Designing a minibinder for a Bacillota carrier domain

The site on this carrier domain-containing protein from Bacillota posed a mixed chemical problem: exposed hydrophobic side chains lay beside several carboxylates, so a binder had to cover a greasy surface while accommodating negative charge. All structures and binding effects described here were computed, and none was measured.

Target sequence: MNIKKYEVYKMMANILNVEINQISKINYDDDFANYGMTSILAIKLVVMLEEKYNFEFHDSDLLFDKFNTFNKLFALLESY

Starting binder sequence: MDEELERLAIAVIEKMRRIIRKQRKREEEGEEDEEEEEEEEEELEELKGILDYLWKYMAKLELENR

Computed backbone of the complex, before any changes:
């Protein structure tokens, strides 16, 4: 699918309750947990992405460290 | 063995997805039900505890390379 990074930054900013410019500065290989991401918030991000782009992640793609960095997340999204 | 842990984690994740989808729909429609929201938050916290444990254990197994 065609994903705009800015839309994902907005979702992350909303979830983590921070300004979007703090999200855009995150190193793309840095674990989101270092910025306050929790398992509940990670699943919330998943649901928001599924709603925004009208698809469903495969269950196996939602197992631990599969999408915990921007590089992994964007690669995963592009596979759909 | 790892398959059983994966299955459990998937089941927990699916239950968390279902609850969160319900919460988001209620919020989008402007509906509020404080009792249902409280029950959902309690269930999510329980599921979070289980999922956090499973993710830590699975990450540990991956590092040990068995």
């Amino acid at each position: 699918m065609n994903i705009k990074k800015y839309e994902v930054y907005k979702m992350m900013a909303n979830i983590l309750n921070v300004e979007i410019n703090q999200i855009s500065k995150i190193n793309y290989d840095d674990d989101f947990a270092n910025y306050g991401m929790t398992s509940i918030l990670a699943i919330k991000l998943v649901v928001m992405l599924e709603e925004k782009y009208n698809f469903e992640f495969h269950d196996s793609d939602l197992l631990f460290d599969k999408f915990n960095t921007f590089n992994k997340l964007f690669a995963l999204l592009e596979s759909y | 063995m790892d398959e059983e842990l994966e299955r459990l984690a998937i089941a927990v994740i699916e239950k968390m997805r279902r609850i969160i989808r319900k919460q988001r729909k209620r919020e989008e429609e402007g509906e509020e039900d404080e009792e249902e929201e409280e029950e959902e938050e309690e269930e999510l916290e329980e599921l979070k505890g289980i999922l956090d444990y499973l993710w830590k254990y699975m990450a540990k197994l991956e590092l040990e390379n068995r």

The binder had two helices. The first ran along the target's I40, I43, V47, L62 and L63 and met its acidic E50, E51 and D59. The second lay against target S39, I40 and F64. Each mutant was compared with the parent, meaning the best design up to that point.

The first mutant combined L44N and E62D, and predicted binding was reduced. On the second helix, N44 rested against target I40, which the leucine had only grazed, while D62 reached target F64 but stayed near the like charge of D65. Both swaps brought polar groups against hydrophobic surface, a possible cost, though neither could be singled out.

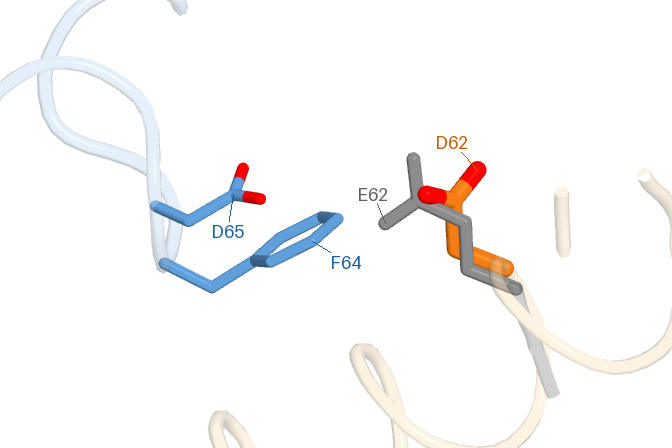
E62D beside target F64 and D65, with the old side chain in gray, the new one in orange and target residues in blue. Dashes in these pictures mark polar contacts in a single prediction; the discussion ignores those that don't recur across predictions.

With A59N, predicted binding was essentially unchanged. The alanine on the second helix had brushed target F64, and the asparagine found no lasting partner. Elsewhere, binder I13 gained target L63, while R17 and W55 let go of target V47 and S39, respectively. The position appeared peripheral.

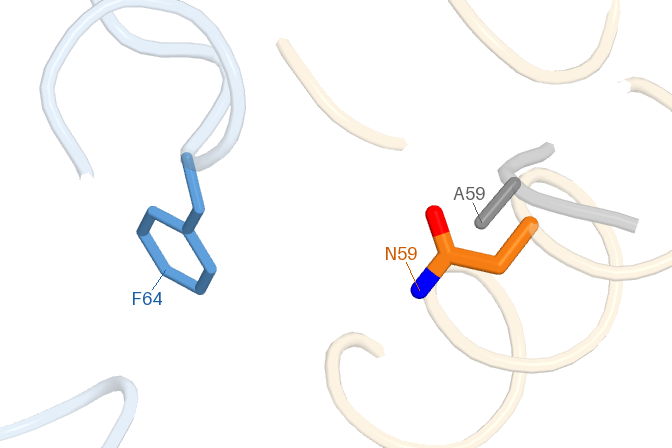
A59N near target F64.

M16I with R21L, both on the first helix, was computed to be unfavorable. I16 covered target I40 and I43 as the methionine had. L21 kept target V47 and touched E51, but could not replace the arginine's salt bridge to E50. That missing charge pair was the likelier cause, although the swaps were not separated.

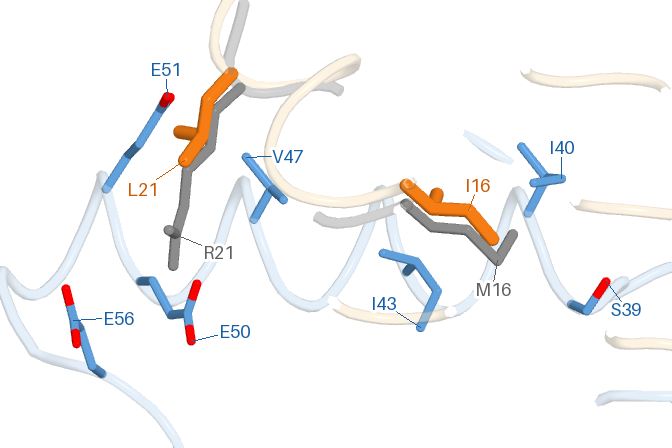
R21L and M16I with target I40, I43, V47, E50 and E51.

R17Q together with K48G was expected to enhance affinity. On the first helix, the glutamine stayed on target V47 but traded salt bridges to E50 and D59, and contact with L62, for a hydrogen bond to E50. On the second, glycine removed a lysine that had leaned on target I40, leaving only light contact there and at S39. Binder L51 gained target I43 and W55 gained A42, so shedding bulk may have let that helix settle closer. Both swaps were carried forward.

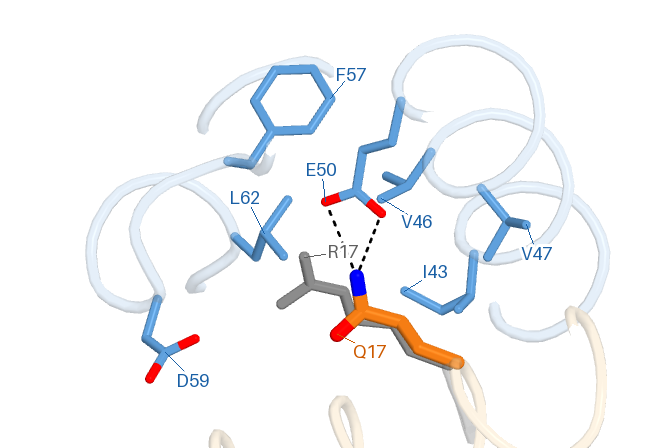
R17Q among target V47, E50, D59 and L62.

I20D gave a large predicted loss. The isoleucine had sat on the first helix against target I43, K44 and V47, and the mutant could not be placed on the target with confidence. Burying a carboxylate there probably cost more in lost hydration than the nearby lysine could repay.

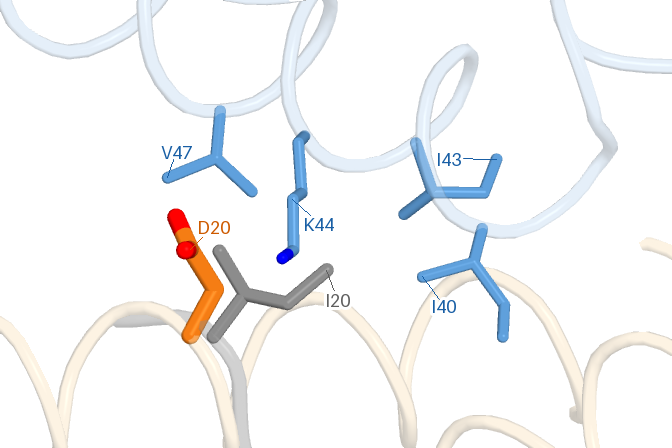
I20D laid onto the parent's pose, with target I40, I43, K44 and V47.

Pairing L44N with E45Q was expected to reduce affinity sharply. Both original residues had only skimmed target I40, yet no reliable complex emerged, so their contacts did not explain the result. L44N had now appeared in two losses, suggesting that the leucine might support the binder's own fold.

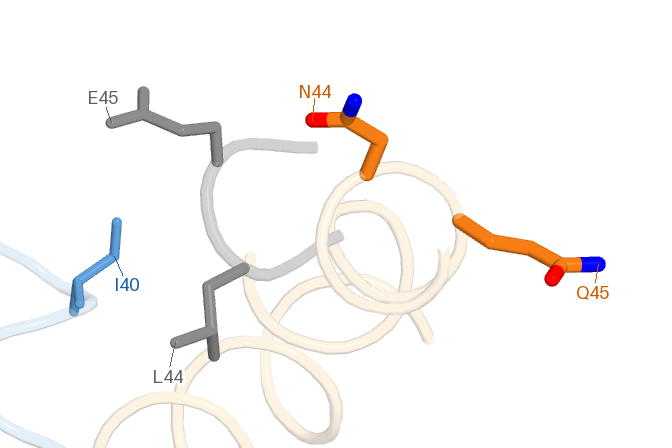
E45Q and L44N laid onto the parent's pose near target I40.

E14K plus D52G brought a predicted gain. The glutamate on the first helix had faced the like charge of target D59, and the lysine turned that repulsion into a salt bridge. On the second helix, glycine gave up the aspartate's hydrogen bond to target S39 and barely reached it. The charge reversal offered the clearer explanation, but it was not tested alone. Both swaps joined the parent.

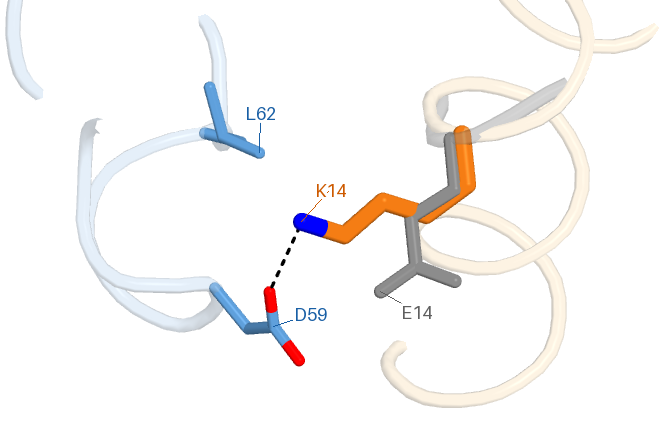
E14K next to target D59 and L62.

Predicted binding was greatly reduced by R24H with L44P. R24, on the first helix, had lain against target M48 and formed a salt bridge with E51, while binder L44 had just grazed target I40. The mutant had no trustworthy bound structure. The shorter, mostly neutral histidine was unlikely to keep the bridge, and proline could have disrupted the second helix; either might have been responsible.

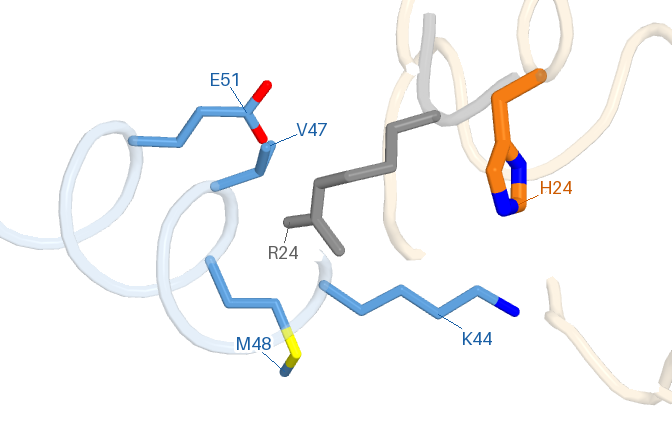
R24H laid onto the parent's pose, with target K44, V47, M48 and E51.

I20V with E45Q left predicted binding about level. The smaller valine lost target I43 but held K44 and V47, and Q45 touched target I40 as lightly as the glutamate had. This apparent tolerance of E45Q pointed further toward L44N in the earlier loss the two had shared.

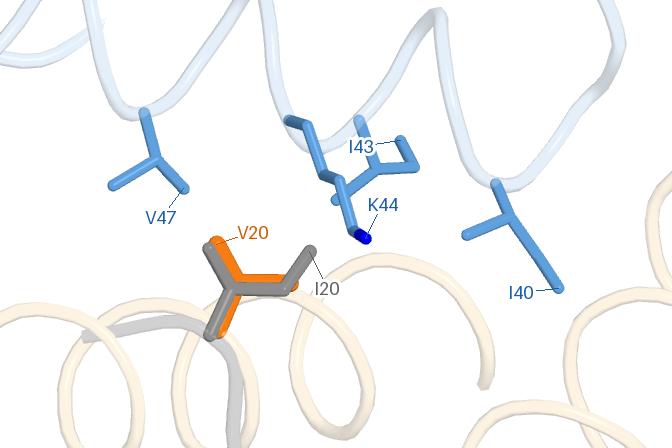
I20V against target I43, K44 and V47.

The mutant carrying K14W and E41P showed a predicted loss. Tryptophan replaced the salt bridge to target D59 with a hydrogen bond, and neither residue at binder position 41 made steady target contact. Binder W55 gained a hydrogen bond to the backbone of target L62, while E6 lost target L63. The missing positive charge, a proline in the second helix, or both could have accounted for the result.

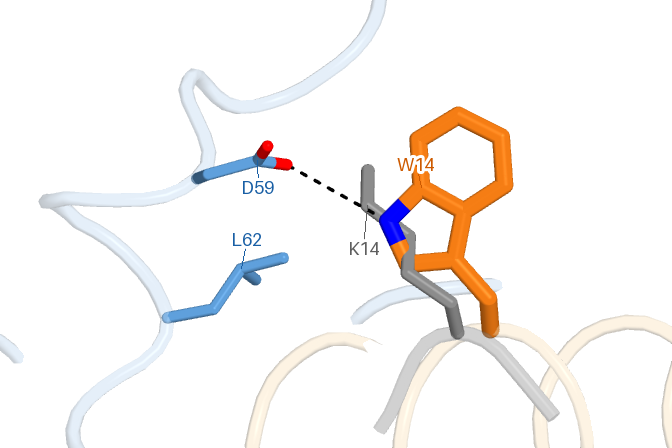
K14W beside target D59 and L62.

M58R was computed to be neutral. The methionine on the second helix had scarcely touched target L63, whereas the arginine formed a salt bridge with target D65, and binder Q17 picked up target L62. A charge pair at the edge of the site may have gained little over contact with water.

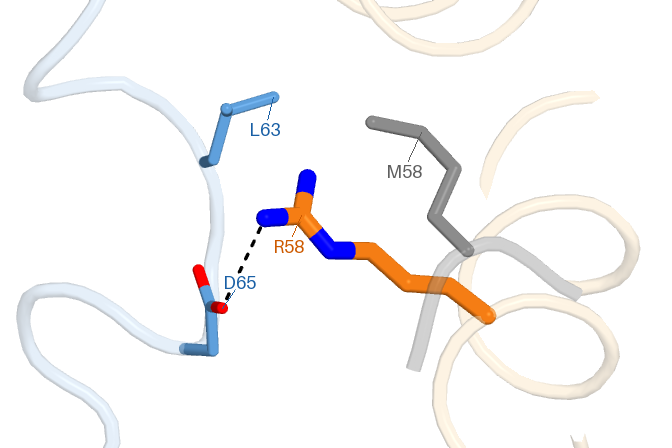
M58R near target L63 and D65.

L51T and W55E together were computed to be strongly unfavorable. Binder L51 had covered target S39 and I43, and W55 had spanned S39, A42, I43 and F64. With a small polar residue and an acid in their places, no convincing complex was found, probably because the second helix had lost its main hydrophobic footing.

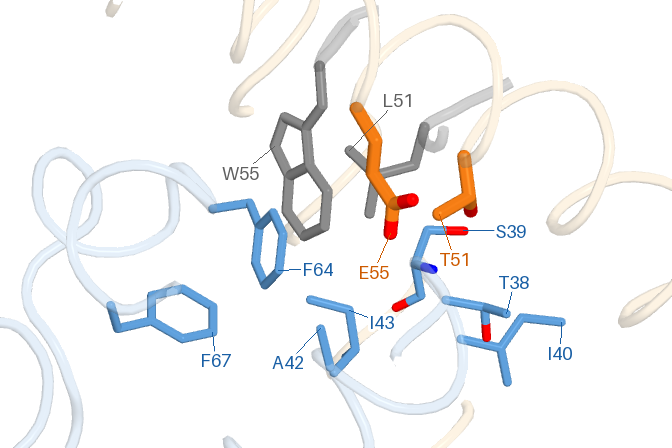
W55E and L51T laid onto the parent's pose, with target S39, A42, I43 and F64.

I20L with R21E was expected to reduce affinity. Leucine retained the isoleucine's contacts with target I43, K44 and V47. E21 stayed on V47 but put a negative charge beside target E50 where a salt bridge had been, and binder R24 lost its packing against target E51. As with R21L, removing the arginine was the more plausible cause, though again it was not isolated.

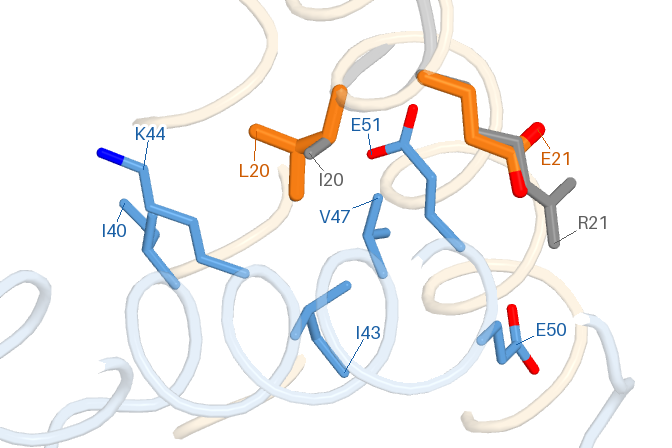
I20L and R21E with target I43, K44, V47, E50 and E51.

W55Y alone improved predicted binding. The tyrosine gave up the tryptophan's contacts with target S39, A42 and I43, but stayed against F64 and hydrogen-bonded to its backbone. Binder I10 and I13 gained target L63, Q17 gained target L62, and binder E62 no longer sat near target D65. The smaller ring and its hydroxyl apparently allowed a better seating of both helices. The swap was kept.

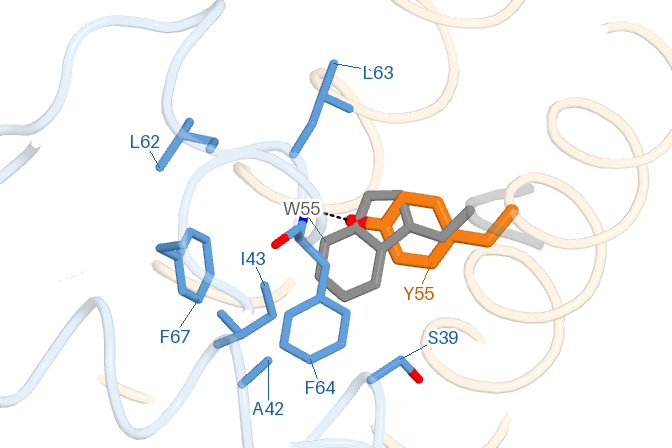
W55Y among target S39, A42, I43, L62, L63 and F64.

Tried by itself on this parent, I20V made no appreciable difference to predicted binding. Valine again kept target K44 and V47 while losing I43, suggesting that hydrophobic character mattered more here than exact size.

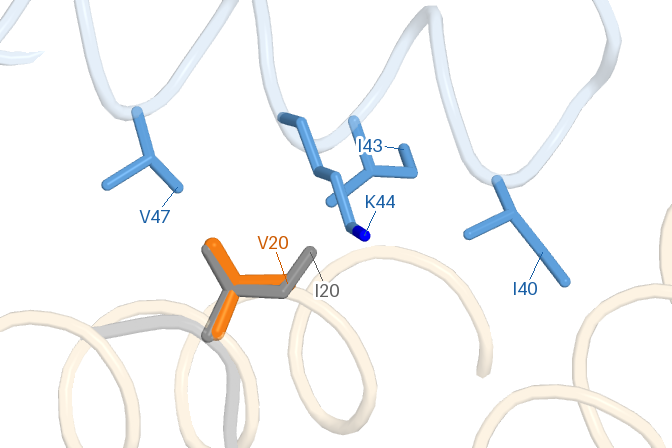
I20V with target I40, I43, K44 and V47.

Predicted binding was also unchanged by K60I. Neither side chain at this position on the second helix made lasting contact with the target, which probably explained the indifference.

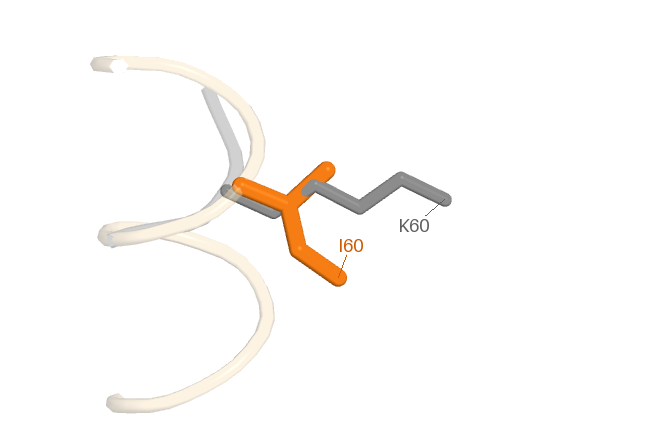
K60I, with no target residue close enough to be drawn.

The best design carried E14K, R17Q, K48G, D52G and W55Y. Its predicted binding was far better than that of the starting binder, and its interface was modelled with confidence.

Final binder sequence: MDEELERLAIAVIKKMQRIIRKQRKREEEGEEDEEEEEEEEEELEELGGILGYLYKYMAKLELENR

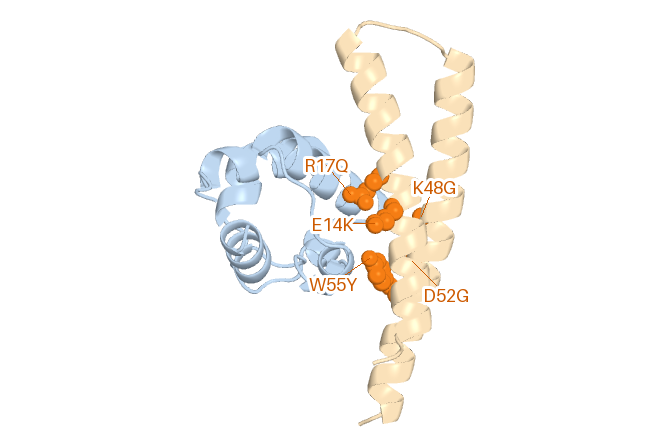
The final complex, with the target in pale blue, the binder in pale orange and side chains that differ from the start as orange spheres.

The predictions favored a hydrophobic stripe on the binder's first helix, with I10, I13, M16 and I20 covering target I40, I43, V47, L62 and L63; valine also served at position 20. Beside it, they favored positive residues facing the target's acids: binder K14 at D59, R21 at E50 and R24 at E51, with neutral Q17 also bonding to E50. On the second helix, the preferred design had glycines at 48 and 52 near target S39, with G48 bonding to it through the backbone, leucine at 51, and tyrosine at 55 to both pack against target F64 and bond to its backbone. An acid at binder position 20 was strongly disfavored. On the evidence of paired swaps, so was polar replacement of L51 and the aromatic at 55 together, and the predictions also argued against acids facing target E50 or D59, replacing binder L44, and prolines within the second helix.